# Mutating a minibinder against a TetR-type protein

The target was an HTH tetR-type domain-containing protein from Steroidobacteraceae.

Target sequence: MARPIIASDEEILQAAHRVLDRRGPDAFSIAEVAAEAGLSRATIILRFRSTSALKLTLLTQVVQHFAAAIAQVPKPKGGDGLLHIAAFIGTHLHSRESSAKFFARYNANLQDPELTDLEHKRGKILLDAISAVMPKVAIEHDAAVRAFLSQLTGNIIAWLATDDQDSRRYLVLRTRDWLQLAGIRFSEELVKEFTAGSTAPIKKTSASTPARSAPRAKRRSN

Starting minibinder: MSREEIEEEKDSLVEKLERVMREFRKDMKEDGDGMSFELLAYYIFRIMELMKKIRKAEEELEE

Folding the sequences together gives this model.
């Protein structure tokens, strides 16, 4: 007996996640999910009612998974906690293709009133994680948390414009630069740990050192 | 729930886990570098949930 006659919600949701990943948000439909799952459109509609309801369920799962994943990130107080968060985000965006898929889906979701609140919730989960480890600084706490997020997002965008293949290494090094500017103490040993041959378990090429880029420490011969 | 019913539930969960693992391996081989974090996380959490249910069924079968 190869399969149950009645498809489970999980089989449909798996097919839906695959459709979003491979075809993007613009091609997502009940028909595409049915084809991927090997089921009728009527079966999908019976279980999930509409394309909008299915999209809402998928994004709810995404937000729940993000919350669970970031909860596992080590969160020592101070700069080391901020470095752990940066390393986590860099792992999250492990290739230019995976990053492009993220931004395409994110942009589409922000244009949908039913999905916008969930994207704001995902953003708040990250801000709360940053807030939990942010040390006392010269400016107001919430402002420091937002400034850290701004440098993080800005450096993700800058990374996309480089030929550096290692997003985690790039983001950790740029976060270290920001911590130095902000006067926040951190462990250079932890930076070294995150940047030393950090080949992802996902098949990525280890071209982590741009030959033409001058490291900040090396720009000064003195 | 009888011992026989728990064993059948466990066997069904193991079959599901094997299918999910096979699909995950296939997707990783074909498009691992391009796999979004959302899909990767979905697979990881689904595998974790199935393993958790299998462990619970094993515990209910006693020692």
């Amino acid at each position: 007996m190869a399969r149950p006659i009645i498809a489970s919600d999980e089989e449909i949701l798996q097919a839906a996640h695959r459709v979003l990943d491979r075809r993007g948000p613009d091609a997502f439909s009940i028909a595409e999910v049915a084809a991927e799952a090997g089921l009728s459109r009527a079966t999908i509609i019976l279980r999930f009612r509409s394309t909008s309801a299915l999209k809402l369920t998928l994004l709810t799962q995404v937000v729940q998974h993000f919350a669970a994943a970031i909860a596992q990130v080590p969160k020592p107080k101070g700069g080391d906690g901020l470095l752990h968060i940066a390393a986590f985000i860099g792992t999250h965006l492990h290739s230019r293709e995976s990053s492009a898929k993220f931004f395409a889906r994110y942009n589409a979701n922000l244009q949908d009133p039913e999905l916008t609140d969930l994207e704001h919730k995902r953003g708040k989960i990250l801000l709360d994680a940053i807030s939990a480890v942010m040390p006392k600084v010269a400016i107001e706490h919430d402002a420091a948390v937002r400034a850290f997020l701004s440098q993080l997002t800005g450096n993700i965008i800058a990374w996309l414009a480089t030929d550096d293949q290692d997003s985690r290494r790039y983001l950790v090094l740029r976060t270290r630069d920001w911590l130095q500017l902000a006067g926040i103490r951190f462990s250079e040993e932890l930076v070294k740990e995150f940047t030393a041959g950090s080949t992802a378990p996902i098949k990525k090429t280890s071209a982590s050192t741009p030959a033409r880029s001058a490291p900040r420490a090396k720009r000064r011969s003195n | 729930m009888s011992r026989e019913e728990i064993e059948e539930e466990k066997d069904s969960l193991v079959e599901k886990l094997e299918r999910v693992m096979r699909e995950f391996r296939k997707d990783m081989k074909e498009d691992g570098d391009g796999m979004s974090f959302e899909l990767l996380a979905y697979y990881i959490f689904r595998i974790m949930e199935l393993m958790k249910k299998i462990r619970k069924a094993e515990e209910e079968l006693e020692e």

Nothing was measured in a lab: the structures were predicted, and each effect was judged by the model's score for the interface.

## The helices and the approach to the loop

The first mutant, M51K in the binder's helix 2, was superior to the starting design by the score. Neither methionine nor lysine had a steady contact with the target, so any effect was probably indirect. Elsewhere, binder D33 settled against target S95, and binder D31 no longer lay near the like-charged target E97. This mutant became the reference, the design on which further mutations were made and against which they were judged.

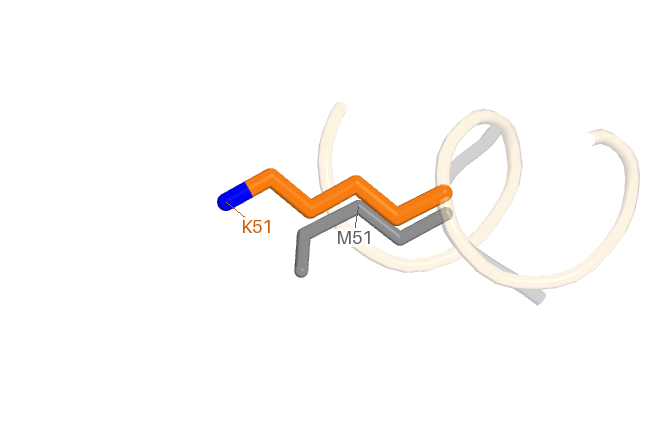
M51K, with the old side chain gray and the new one orange; target residues, blue in close-ups, are too distant to appear here. Dashes in these pictures mark polar contacts in a single prediction; the description keeps to bonds found in a majority of the models.

K16E in helix 1 left the modelled interface about level and was not kept. The lysine had no steady partner, whereas the glutamate sat near another acid, target E11. The pose shifted, bringing binder R19 against target E11 and breaking a salt bridge between binder E23 and target R18. These changes may have offset each other.

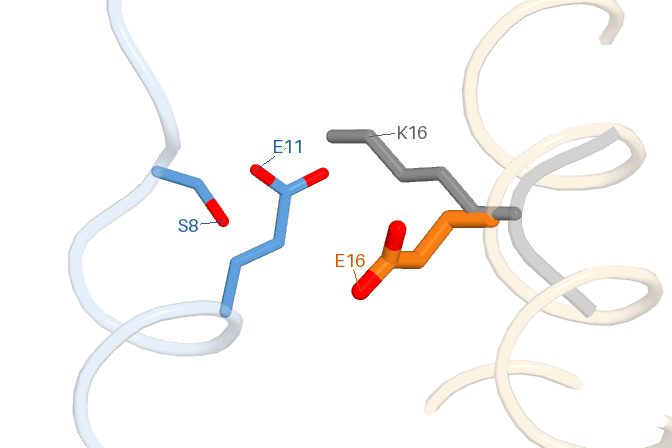
K16E beside target S8 and E11.

Combining K16E with M28Q and D31Q gave a predicted gain, and all three entered the reference. Binder D31, just before the loop, had formed a salt bridge with target R22 while lying near the negative charge of target D21. The neutral glutamine, able both to donate and to accept hydrogen bonds, bonded to target D21 and K101. Since position 28 had no steady contact and K16E alone had made little difference, D31Q was the likeliest contributor, though it was never isolated.

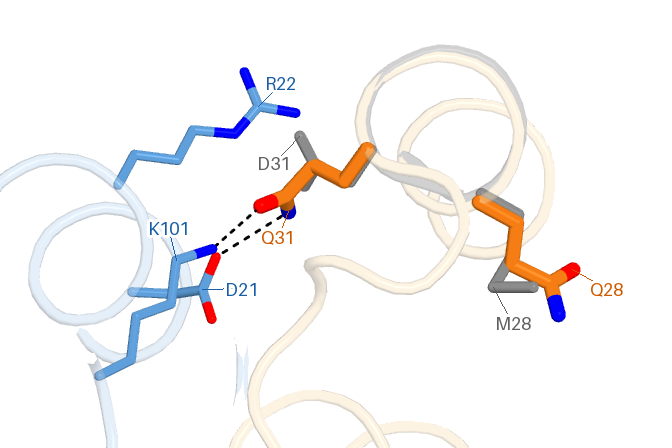
D31Q and M28Q, with target D21, R22 and K101.

## The face of helix 2

With A41L, Y42S and E49D, the modelled interface deteriorated sharply, and the binder could not be placed reliably. In the reference, binder Y42 lay against target Q14, H17 and H65 and hydrogen-bonded to target E10. Binder A41 only grazed target H65, and binder E49 had no steady partner. Losing the aromatic ring was a plausible cause, though the larger leucine may also have crowded the site.

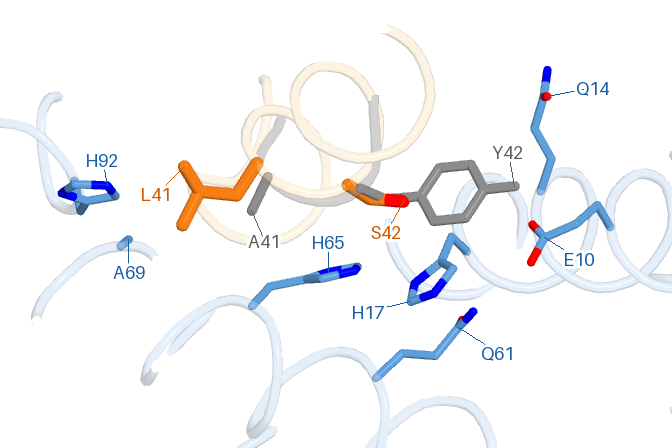
Y42S and A41L overlaid on the reference pose, near target E10, Q14, H17 and H65.

L39R alone produced a large predicted loss. The binder's leucine had rested against target H17, R18 and D21, and the mutant had no dependable pose. An arginine might in principle pair with that aspartate, but it would also bring a long, charged side chain beside target R18. The site appeared to suit a compact nonpolar residue.

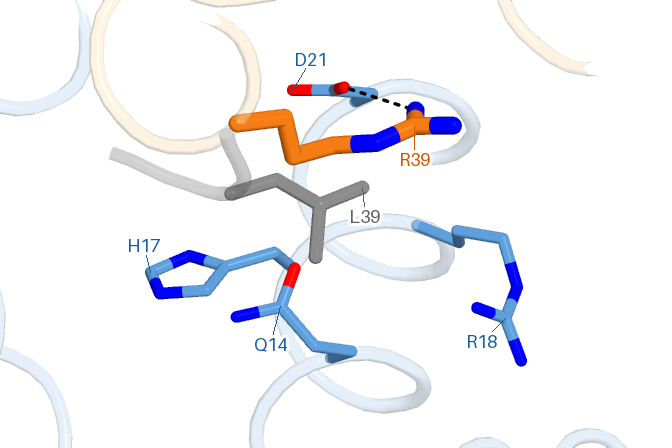
L39R among target Q14, H17, R18 and D21.

The mutant carrying R19Q, E30A, E38Q and R46F was far inferior by the score, with no trustworthy placement. All four original side chains had partners: binder R19 hydrogen-bonded to target Q14, binder E30 and R46 formed salt bridges with target R22 and E10 respectively, and binder E38 leaned on target V62 and R105. Removing so many charges probably spoiled the electrostatic match, but no single mutation could be blamed.

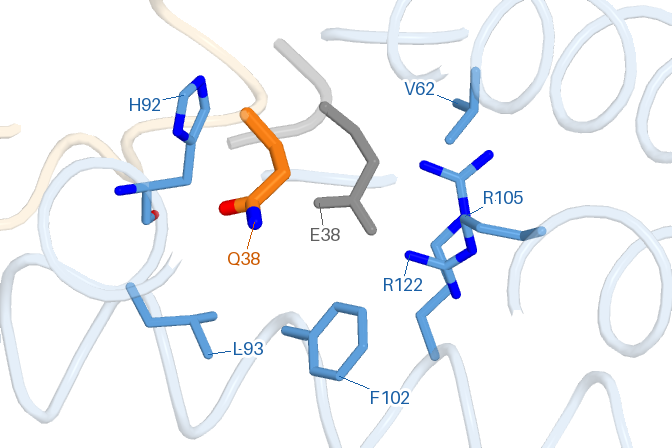
E38Q overlaid on the reference pose, with target residues including V62, R105 and R122.

M35Y, E38K and L39M together were expected to make a much weaker binder, and no reliable complex emerged. Reversing the charge at binder position 38 would put a lysine beside target R105, a likely source of repulsion. The mutant also replaced the well-seated L39 and enlarged loop residue M35, which had brushed target D21, H94, S98 and K101, so other causes remained possible.

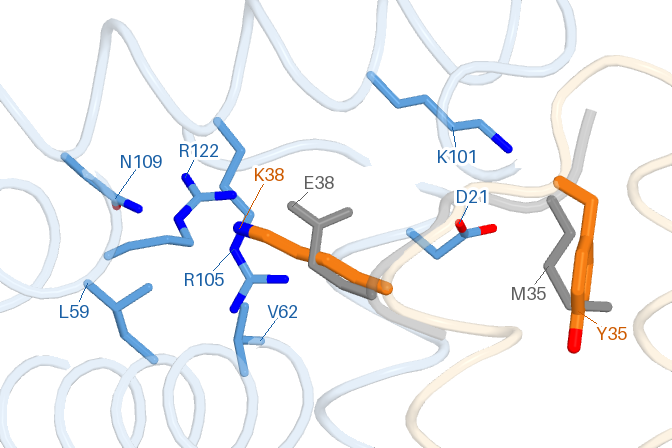
E38K and M35Y overlaid on the reference pose, near target D21, V62, K101 and R105.

Q31R, F37N and Y42L brought a large predicted loss and left the pose uncertain. These mutations removed the glutamine that linked target D21 and K101, the phenylalanine lying on target F66 and H92, and the tyrosine spanning target E10, Q14, H17 and H65. Their effects could not be separated.

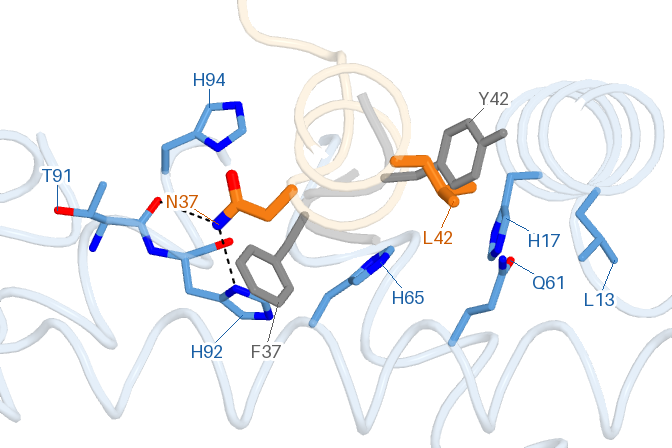
Y42L and F37N, with target residues including H17, H65 and H92.

## The loop and its flanks

The modelled interface improved with M21K, K29E, F37G and E62A, which were all carried forward. Binder positions 21, 29 and 62 had no steady contacts before or after. At the start of helix 2, glycine gave up the ring's packing against target F66 and H92 and only skimmed target H92, H94 and S98. Binder E38 also lost its packing against target R105. The contacts did not explain the gain, but the ring at position 37 was evidently dispensable in this combination.

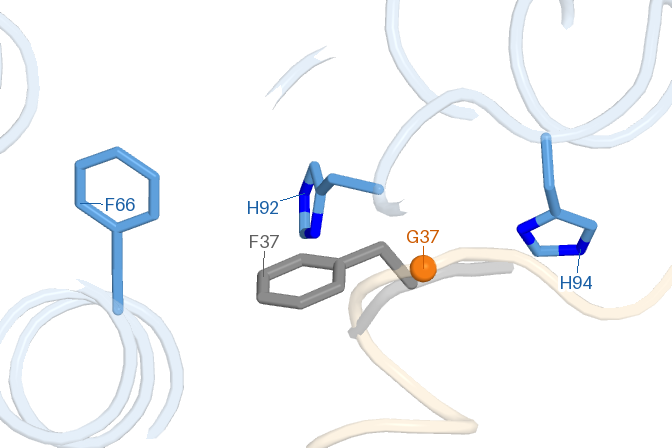
F37G beside target F66, H92 and H94.

A mutant with Q28H, G34Y and S36Q was far inferior to this new reference by the score and could not be positioned with confidence. Binder Q28 had no steady partner, but both loop residues did. The backbone of G34 hydrogen-bonded to target K101, while S36 bonded to target D21 and R105 and nestled against target K101. Glycine permits backbone angles that other residues resist, and serine makes hydrogen bonds at short reach, so larger residues may have distorted a closely fitted loop.

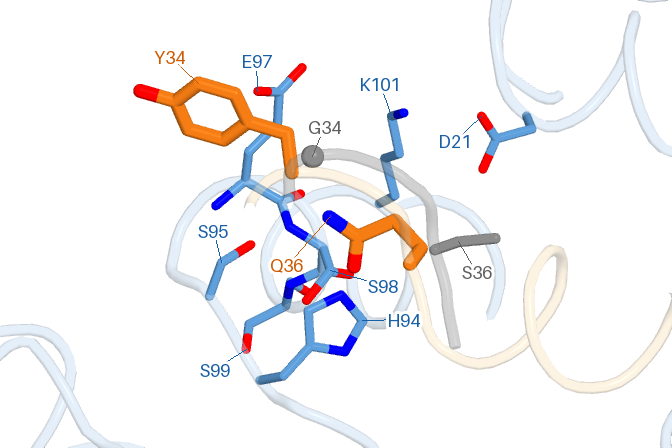
S36Q and G34Y overlaid on the reference pose, near target D21, H94, S98 and K101.

V20L, S36H and F45E gave a large predicted loss, also without a credible pose. Binder V20 had only light contact with target Q14. The likelier causes were the replacement of the loop serine and the exchange of binder F45, which covered target H65, A68 and A69, for a charged group that is costly to bury.

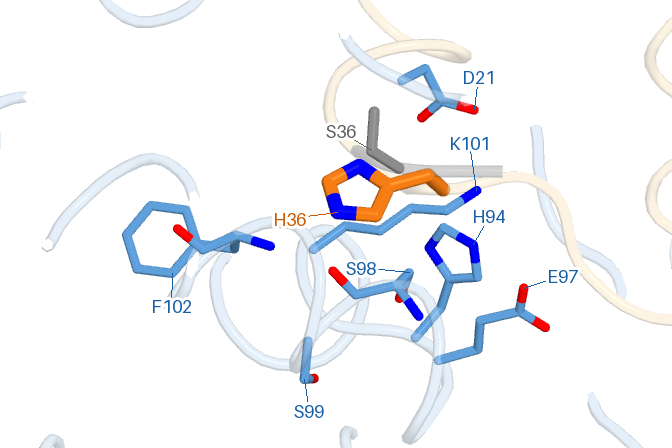
S36H overlaid on the reference pose, near target D21, S98, K101 and F102.

## The patch around target Q14

Y42S on its own was expected to be a much weaker binder. The serine hydrogen-bonded to target Q14 and still touched target H17, but lost the tyrosine's reach to target E10 and H65. The pose shifted, and binder R19 parted from target E11 and Q14. The new hydrogen bond apparently could not make up for the ring in this setting.

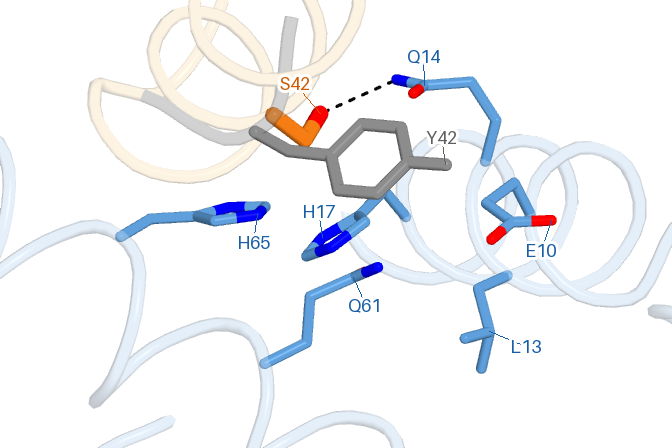
Y42S with target residues including E10, Q14, H17 and H65.

When Y42S came with E23N and R46H, the result was a predicted gain, and this mutant became the reference. Binder S42 now made both backbone and side-chain hydrogen bonds with target Q14. One helical turn away, H46 gave up the arginine's salt bridge with target E10 but stayed against that residue and also bonded to target Q14. Binder N23 lost the glutamate's light contacts with target Q14 and R18.

Elsewhere, binder E16 gained a hydrogen bond to target S8 and binder V20 met target E11, while binder R19 lost contacts and binder L39 drew away from target D21. Serine and histidine may have worked as a pair around target Q14, although a role for E23N could not be excluded. The same mutation could thus be costly alone and acceptable once other positions had changed.

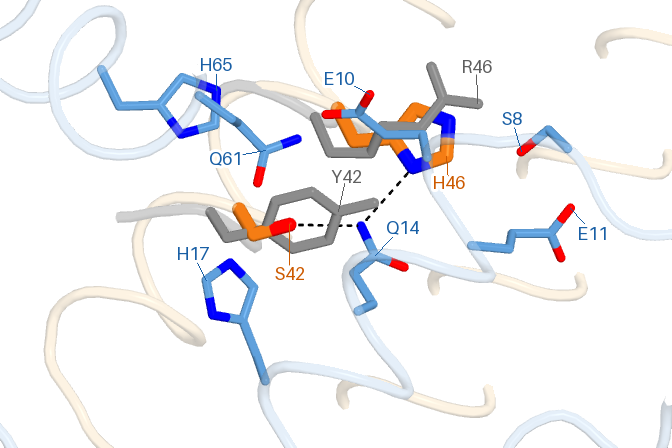
Y42S and R46H, with target residues including S8, E10, E11 and Q14.

## Across both helices and the loop

V20A, E38W and H46N made the modelled interface deteriorate greatly, leaving no reliable pose. Alanine shortened the side chain resting on target E11, and asparagine replaced the histidine that engaged target E10 and Q14. Tryptophan put a bulky, uncharged ring where glutamate had fitted against target V62 and R105. Any of these could have contributed.

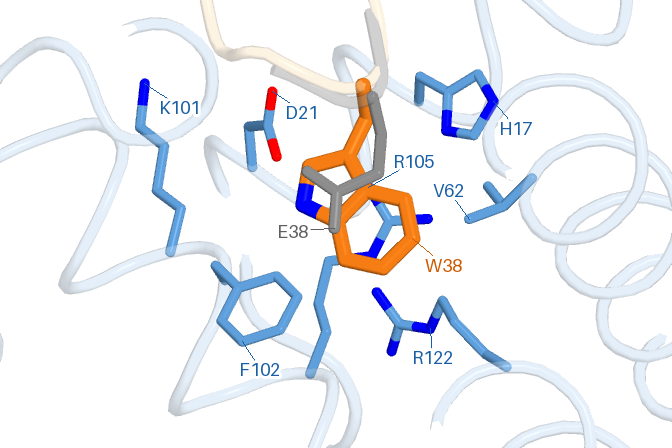
E38W among target residues including V62, F102, R105 and R122.

V14I in the binder's helix 1 was essentially tied with the reference by the score and was not kept. Neither residue made a steady contact with the target, consistent with a conservative change away from the interface.

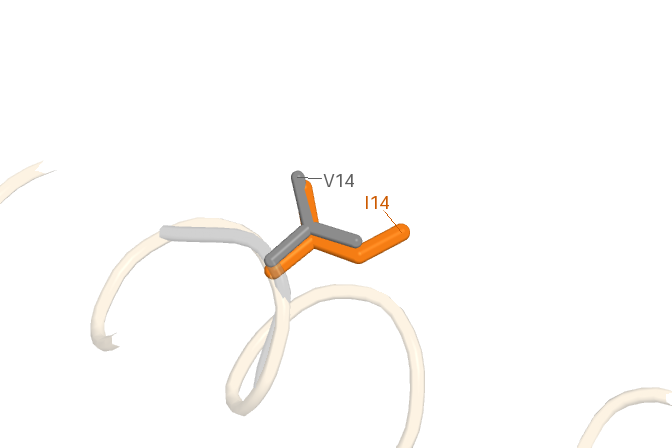
V14I, with no target residue near enough to be drawn.

Q31R, S36Y and H46T yielded a mutant far inferior by the score. Binder T46 preserved the histidine's contacts, and binder R31 formed a salt bridge with target D21 but approached the positive target K101. Binder Y36 lay against target H94 and S98, without the serine's hydrogen bonds to target D21 and R105. Binder D27 and E30 also lost their salt bridges to target R22, and binder D33 its backbone bond to target S95. The tyrosine may have displaced the loop, which would fit the losses in every mutant that enlarged S36, although none changed it alone.

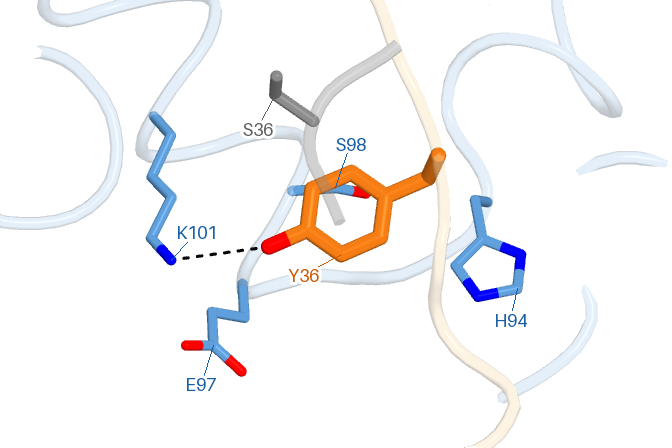
S36Y, with the old binder overlaid on the new pose, beside target H94, E97, S98 and K101.

## The whole interface

The best design carried K16E, M21K, E23N, M28Q, K29E, D31Q, F37G, Y42S, R46H, M51K and E62A. It was far superior to the starting design by the score, and its interface was predicted with confidence.

Final sequence: MSREEIEEEKDSLVEELERVKRNFRKDQEEQGDGMSGELLASYIFHIMELKKKIRKAEEELAE

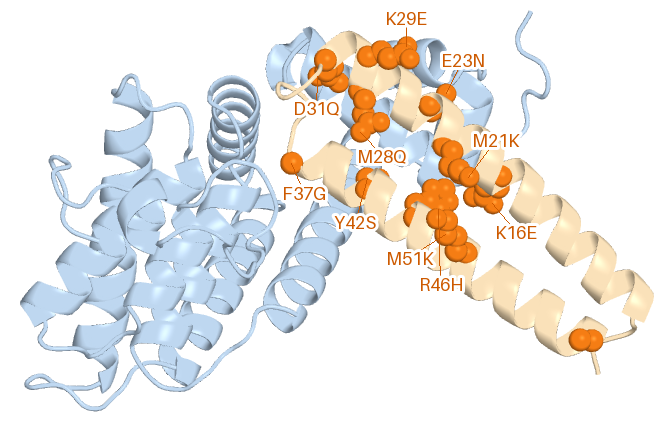
The final complex, with the target pale blue, the binder pale orange and the side chains that differ from the start as orange spheres.

On the binder's helix 1, the predictions favored acids at positions 27 and 30 facing the target's R18 and R22 patch, and a neutral hydrogen-bonding residue at 31 between target D21 and K101. In the loop, they favored the small G34 and S36. On helix 2, they favored glutamate at 38 near target R105, leucine at 39 against target H17 and R18, and phenylalanine at 45 over target H65, A68 and A69. Target Q14 was served either by binder Y42 or, in the best design, by S42 and H46 accompanied by N23.

The clearest things to avoid were arginine at binder position 39 and serine at 42 without accompanying changes. Bulky loop residues, arginine at 31, replacement of E38 and a charge at 45 were also disfavored, though only on the evidence of combined mutations.